# Antibody Fv substitutions against an ATP-cone domain-containing protein

The target was an ATP-cone domain-containing protein from Bacillota.

Target sequence: MNDLTKILFDYFKDNDIDPNKVANIIEDAKINVLDEMFGEEGEWVLKKLGSVESFDKEKIFHSIAQTSDSSGAKMNASDVNIIVEDVLKKMKSIKRNVYPTTEIRGYVEEALKEEGYGKVLEAYKNI

Starting heavy (HC) and light (LC) chains, each numbered sequentially: VH: EVQLVESGGGLVQPGGSLRLSCAASGFTSDDASIHWVRQAPGKGLEWVAVIRPSKGSTAYADSVKGRFTISADTSKNTAYLQMNSLRAEDTAVYYCAREKTPKDEPDYYWGQGTLVTVSS VL: DIQMTQSPSSLSASVGDRVTITCRASQDVLYFLAWYQQKPGKAPKLLIYSADSLASGVPSRFSGSGSGTDFTLTISSLQPEDFATYYCQQQFPGSYTFGQGTKVEIK

Folding the sequences together gives this model.
């Protein structure tokens, strides 16, 4: 058991933390620690395998456009850009520097739903 | 039927300013993006700027960034292009183009154009 | 800005000919490519959008193909009303640049 694992275990035990909540607490702590470490310089994406890269809205645009094309419900560029702008607005309201990929995907899904792109939303969930 | 009428063109000296207007009648969508597109005499089409009033977003061609400003007044169904620091190469017919609907094919209503001549 | 290069700059053709015009983007624009027809003194008319989708009211002799950086407009059997200048336009957000145009003239 490494030192960090023991520190976390003792913390959860000493505070009577429900084991069913541990995964979420650790995930939040990971994001908050990375947010502090990257500071106030730009926006960053935490990838599933742990790497961090700068946020690139064009990757989001590209992902939505390709998904809409493959779904058979092609979105024009103006409509894709609306989704991207909705995601950017959501990120600004949160005021963090580091975002997990899964969180950004959630914002895309919310925007697709709110703007009425049901077929694209269903296809997007499967990637 | 939607009609677009551009106005505000004319003769201006280099370094001068003009403000173009694009008034729409029969307007059917507040979500429509509005573009300015210019065509120099005997030359091809050149995209200039876009505004999407519902989102407040704008974009500009590199050739006009910092000199031109696109804006819109949705209560008047009118878009504007403020052109500052004009150069001879800005001489063109300026068209406005308004998206017919944002969720269908990306087709546009086009105006007839207004001529801007930048010359000493 | 994304640069769009059309080929050829002009061509001469006869009624009934098959005409092909190409457009190359300086970077990947996915399927966000439109083709326009313009006649002297007139506003551009949309022919093809999203690379290969025929616009409403446009004759089926017009077709588009391609994706990414290389695109083609084809007129399968040229008609007298098709003598015009043709433009591609990329519609990738941030800029909406046109190609320089291809003039199709009667031979």
């Amino acid at each position: 058991m490494n030192d960090l694992t023991k520190i976390l275990f003792d913390y959860f035990k000493d505070n009577d933390i429900d084991p069913n909540k541990v995964a979420n607490i650790i995930e939040d702590a990971k994001i908050n620690v990375l947010d502090e470490m990257f500071g106030e310089e730009g926006e960053w994406v935490l990838k599933k395998l742990g790497s961090v890269e700068s946020f690139d809205k064009e990757k989001i645009f590209h992902s939505i456009a390709q998904t809409s094309d493959s779904s058979g419900a092609k979105m024009n560029a103006s409509d894709v850009n609306i989704i991207v702008e909705d995601v950017l607005k959501k990120m600004k309201s949160i005021k963090r520097n580091v975002y997990p990929t899964t969180e950004i995907r959630g914002y895309v899904e919310e925007a697709l739903k709110e703007e009425g792109y049901g077929k694209v939303l269903e296809a997007y969930k499967n990637i | 039927e939607v009609q677009l009428v551009e106005s505000g063109g004319g003769l201006v000296q280099p370094g001068g300013s003009l403000r173009l207007s694009c008034a729409a009648s029969g307007f059917t969508s507040d979500d429509a993006s509005i573009h300015w597109v210019r065509q120099a005499p005997g030359k091809g089409l050149e995209w200039v700027a876009v505004i999407r009033p519902s989102k407040g977003s704008t974009a500009y061609a590199d050739s006009v960034k910092g000199r031109f400003t696109i804006s819109a007044d949705t209560s008047k169904n009118t878009a504007y292009l403020q052109m500052n620091s004009l150069r001879a190469e800005d001489t063109a017919v300026y068209y406005c183009a308004r998206e017919k609907t944002p969720k269908d094919e990306p087709d546009y209503y086009w105006g007839q154009g207004t001529l801007v001549t930048v010359s000493s | 800005d994304i640069q769009m290069t059309q080929s050829p700059s002009s061509l001469s053709a006869s009624v009934g000919d098959r005409v092909t015009i190409t457009c190359r983007a300086s970077q990947d624009v996915l399927y966000f490519l439109a083709w326009y027809q313009q006649k002297p003194g007139k506003a551009p008319k949309l022919l093809i959008y999203s690379a290969d989708s025929l616009a409403s009211g446009v004759p089926s002799r017009f077709s588009g193909s391609g994706s990414g950086t290389d695109f083609t407009l084809t007129i399968s059997s040229l008609q007298p009303e098709d003598f015009a200048t043709y433009y591609c336009q990329q519609q990738f957000p941030g800029s909406y640049t046109f190609g320089q145009g291809t003039k199709v003239e009667i031979k």

All structures and binding changes came from computational predictions of the interface, not from measurements.

## Round 1: HC K to E at position 55; LC D to K at 28 and L to F at 30

These substitutions were expected to reduce affinity and were dropped. HC K55, in CDR-H2, had packed on target I82 and formed salt bridges with target D86 and E115. Glutamate lost those bridges, probably being repelled by the acidic patch. LC K28 made no stable contact, while LC F30 added target A65 to its packing on target H62.

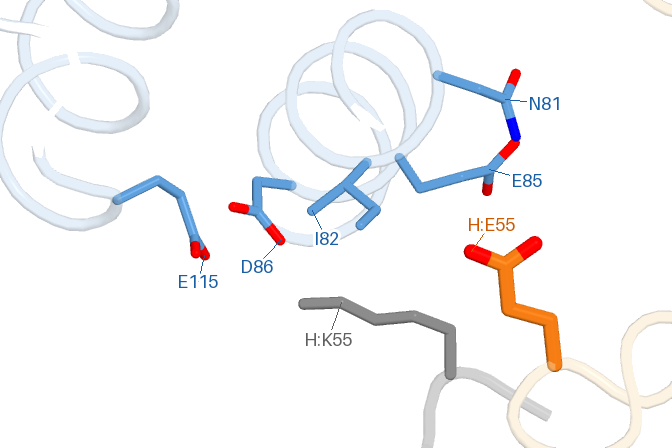
HC K to E at position 55 near target I82, E85, D86 and E115, with the old side chain gray, the new one orange and target residues blue. The close-ups each come from a single predicted structure, whose polar contacts are dashed; a bond that most other predictions lack is treated as absent in the text.

## Round 2: LC F to Y at position 92

By the model, this variant was more likely to bind, and it became the working design. LC F92, in CDR-L3, had packed on target F61. Tyrosine preserved that contact and both packed against and hydrogen-bonded to target E58 and H62. Its hydroxyl apparently suited the polar neighbors of this aromatic helix residue.

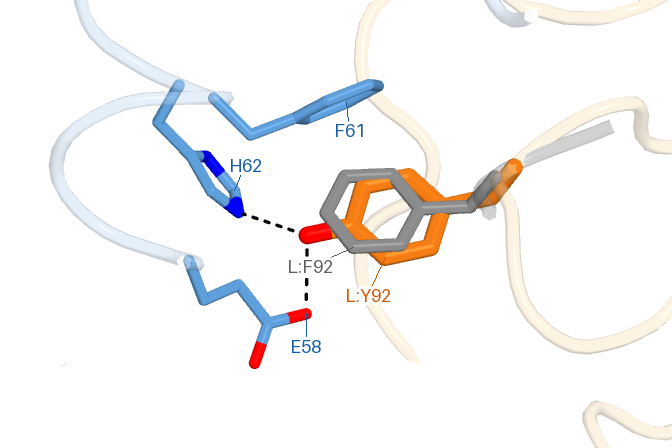
LC F to Y at position 92 with target E58, F61 and H62.

## Round 3: LC L to F at position 30 and Y to P at 31

This CDR-L1 pair was expected to reduce affinity and was not kept. LC Y31 had packed on target A65, D69 and K74 and hydrogen-bonded to target S68 and the backbones of A65 and M75. Proline, short and unable to donate a hydrogen bond, retained only the D69 packing. LC F30 merely grazed target H62, where leucine had packed.

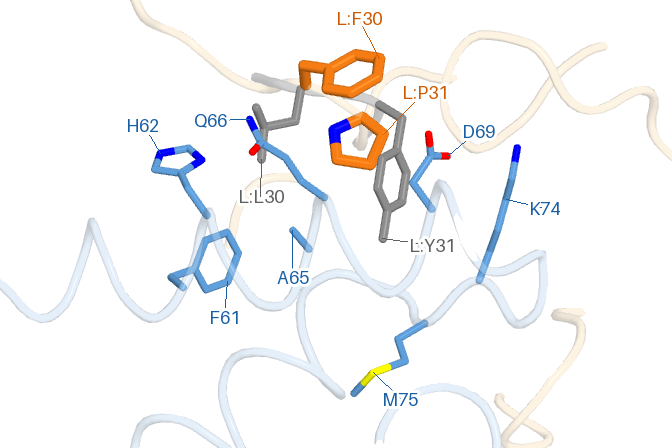
LC L to F at position 30 and Y to P at 31 near target H62, A65, D69, K74 and M75.

## Round 4: LC Y to R at position 31, F to K at 32 and Y to F at 92

The model rated this combination far less likely to bind, and it was discarded. No reliable complex emerged. LC F32 had packed on target F61, A65, N76 and A77, a largely nonpolar surface that probably suited lysine poorly. The LC Y31 ring and LC Y92 hydroxyl were also removed, so no single cause could be assigned.

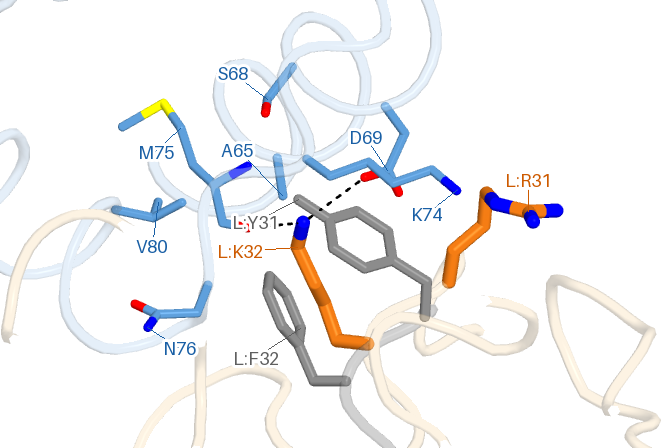
LC Y to R at position 31 and F to K at 32 near target A65, D69, M75 and N76.

## Round 5: HC S to R at position 33 and D to R at 104; LC P to E at 93

A large reduction in affinity was expected, so the working design stood. HC S33 and D104 had only brushed target S78 and N76, respectively, while LC P93 had packed on target F61 and A77. The variant could not be placed with confidence. The arginines may have crowded the interface, and LC E93 may have repelled target E58.

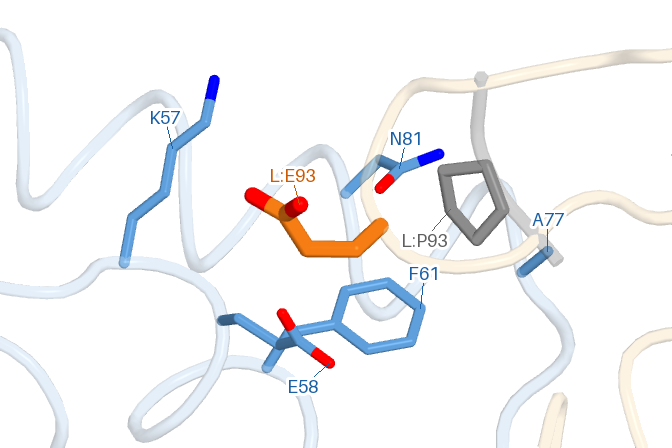
LC P to E at position 93 near target E58, F61 and A77.

## Round 6: HC S to D at position 33 and K to Y at 100; LC P to K at 93

Together these were expected to enhance affinity, and all were carried forward. HC D33, in CDR-H1, turned a glancing contact with target S78 into a hydrogen bond. LC K93 gave up target A77 but still packed on target F61, and added packing and a salt bridge with target E58. HC position 100 made no lasting contact before or after. The new polar pairings plausibly explained the gain, although neither was tested alone.

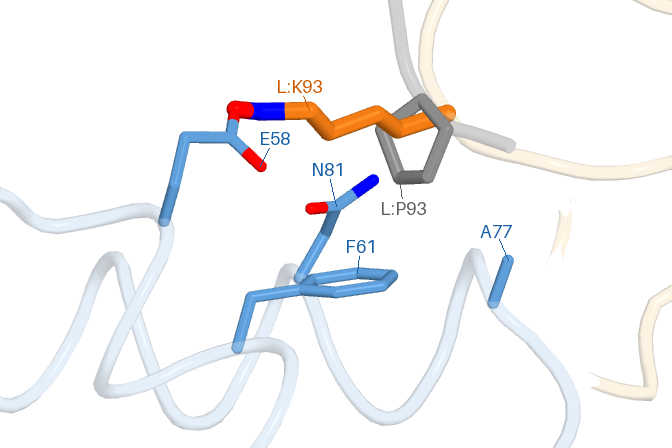
LC P to K at position 93 with target E58, F61 and A77.

## Round 7: HC K to L at position 103; LC Y to K at 31

Binding was far less likely by the model, and both substitutions were rejected. HC K103, in CDR-H3, had hydrogen-bonded to target Y117 and the backbone of target E115, which a leucine side chain cannot do. Lysine at LC 31 removed the ring lying against target A65, D69 and K74. Without a dependable structure, either change could have been responsible.

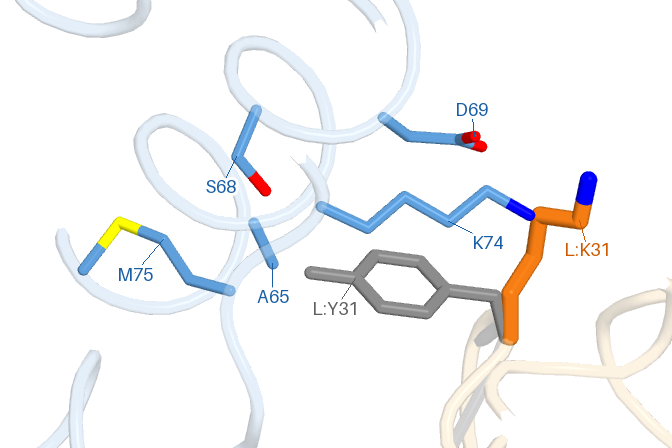
LC Y to K at position 31, laid onto the earlier design's pose, near target A65, S68, D69, K74 and M75.

## Round 8: HC K to R at position 55; LC Q to G at 91

This pair was expected to enhance affinity and entered the working design. By this stage HC K55 only packed on target I82. Arginine kept that packing and formed salt bridges with target E85, D86 and E115, probably because its broad guanidinium group could span neighboring carboxylates. LC position 91 stayed in marginal contact with target A77, and LC Y31 lost its hydrogen bond to target S68.

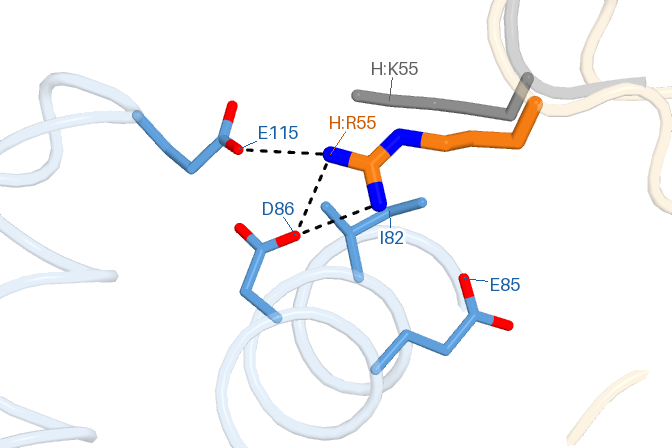
HC K to R at position 55 with target I82, E85, D86 and E115.

## Round 9: LC Y to W at position 31 and F to Y at 32

The model judged this variant less likely to bind, and it was set aside. LC W31 packed on target A65, Q66 and D69 but lost the tyrosine's contacts with target loop residues K74 and M75. LC Y32 took over the hydrogen bond to the M75 backbone but stopped packing on target A65. Aromatic character alone appeared insufficient here.

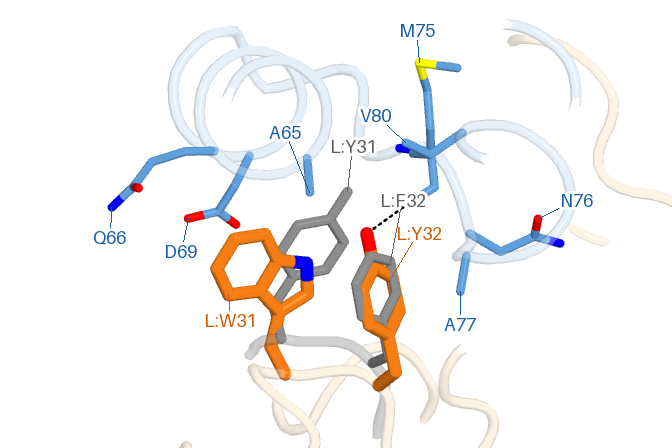
LC Y to W at position 31 and F to Y at 32 near target A65, Q66, D69, M75 and N76.

## Round 10: HC E to D at position 99; LC F to P at 32

These changes were expected to reduce affinity sharply and were abandoned. The binding mode was left uncertain. HC E99, in CDR-H3, had hydrogen-bonded to target N76, which the shorter aspartate may not have reached. Proline at LC 32 removed the ring covering target F61, A65, N76 and A77 and may have distorted CDR-L1.

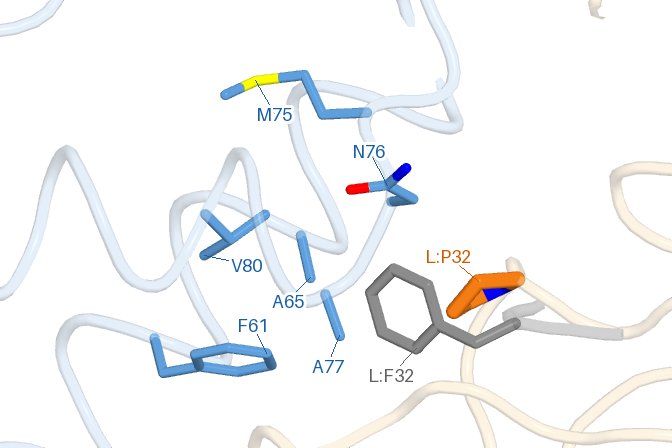
LC F to P at position 32 near target F61, A65, N76 and A77.

## Round 11: HC D to H at position 33 and K to S at 103

The variant was much less likely to bind, according to the model, and was not retained. HC H33 kept the hydrogen bond to target S78 and added packing there. HC S103 lost the lysine's now faint contacts with target E115 and G116, and HC R55 lost its salt bridge to target E85. These modest changes did not explain so large an effect.

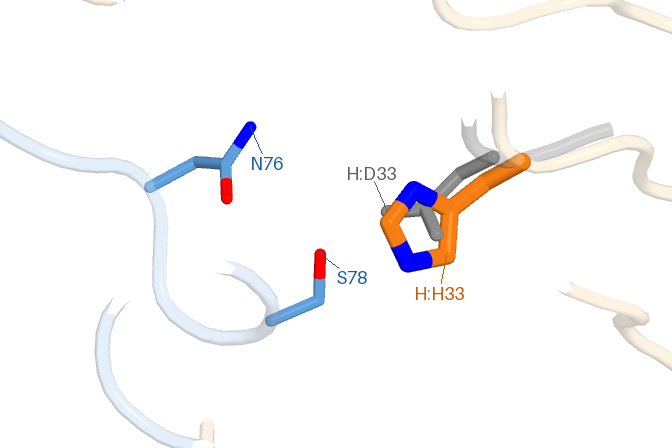
HC D to H at position 33 with target N76 and S78.

## Round 12: HC D to T at position 33 and K to R at 103; LC G to N at 91

Affinity was expected to fall substantially, leaving the working design unchanged. HC T33 lost the hydrogen bond to target S78. HC R103 packed on target Y117, while LC N91, like glycine, only skimmed target A77. Elsewhere, HC R55 lost its bridge to target E85 and HC T101 its hydrogen bond to target N76. The weakened polar network may have outweighed the added packing.

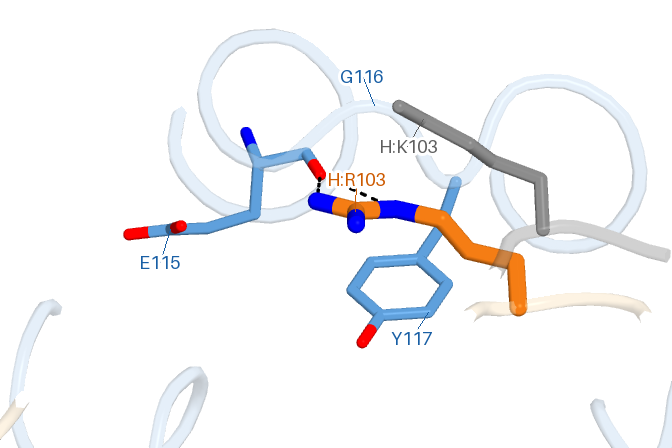
HC K to R at position 103 near target E115, G116 and Y117.

## Round 13: HC R to K at position 55; LC L to D at 30

This pair was expected to reduce affinity and was not adopted. HC K55 still packed on target I82 but lost the salt bridges to target E85, D86 and E115, mirroring round 8. LC D30 replaced leucine's packing on target H62 with slight contact, so both substitutions may have contributed.

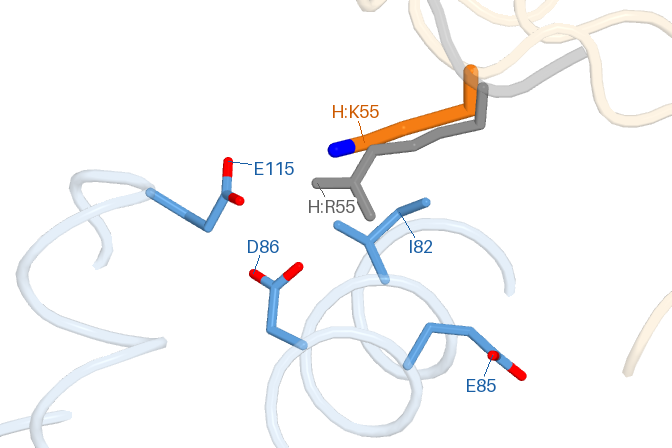
HC R to K at position 55 with target I82, E85, D86 and E115.

## Round 14: LC F to G at position 32 and Y to N at 92

By the model, binding became far less likely, and the pair was discarded. Both rings had packed on target F61, and LC Y92 had hydrogen-bonded to target H62. The antibody shifted to a different orientation, with LC G32 and N92 hydrogen-bonding to target S70. This suggested that the rings had helped anchor the original arrangement.

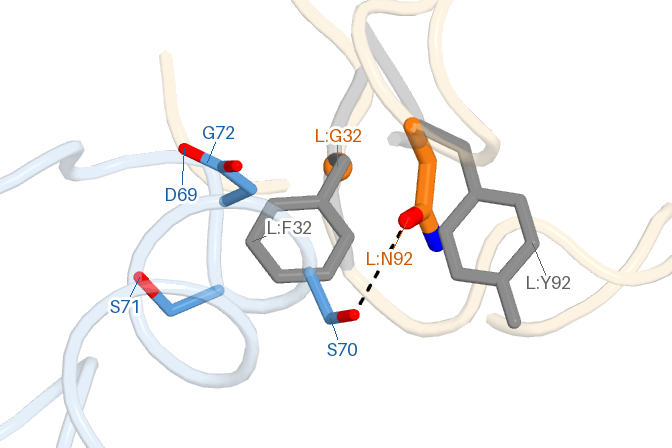
LC F to G at position 32 and Y to N at 92, with the old binder laid onto the new pose, near target D69, S70, S71 and G72.

## The resulting design

The best design came from round 8 and carried HC D33, R55 and Y100 with LC G91, Y92 and K93. It was expected to have much higher affinity than the start, and its interface was predicted with confidence.

Final sequences: VH: EVQLVESGGGLVQPGGSLRLSCAASGFTSDDADIHWVRQAPGKGLEWVAVIRPSRGSTAYADSVKGRFTISADTSKNTAYLQMNSLRAEDTAVYYCAREYTPKDEPDYYWGQGTLVTVSS VL: DIQMTQSPSSLSASVGDRVTITCRASQDVLYFLAWYQQKPGKAPKLLIYSADSLASGVPSRFSGSGSGTDFTLTISSLQPEDFATYYCQQGYKGSYTFGQGTKVEIK

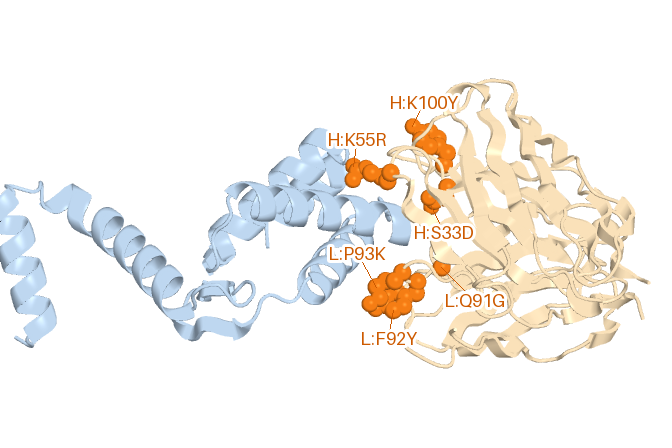
The whole final complex, with the target pale blue, the binder pale orange and side chains that differ from the start as orange spheres.

## What the predictions favored

On the LC, the predictions favored F32 and Y92 against target F61, with the Y92 hydroxyl reaching target H62 and L30 packing alongside. They also favored LC Y31 between the target's A65/D69 helix and K74/M75 loop, LC K93 opposite target E58, and LC D52 opposite target K74.

On the HC, the preferred arrangement placed R55 against target I82 and the acidic E85, D86 and E115. Hydrogen bonds ran from HC D33 and R52 to target S78 and from HC E99 and T101 to target N76, while HC R52 also paired with target D79.

Changes to avoid were acidic residues at HC 55 or LC 93, and replacement of LC Y31, LC F32, HC D33 or HC K103. Each appeared only in variants predicted to bind less well, though always alongside other substitutions.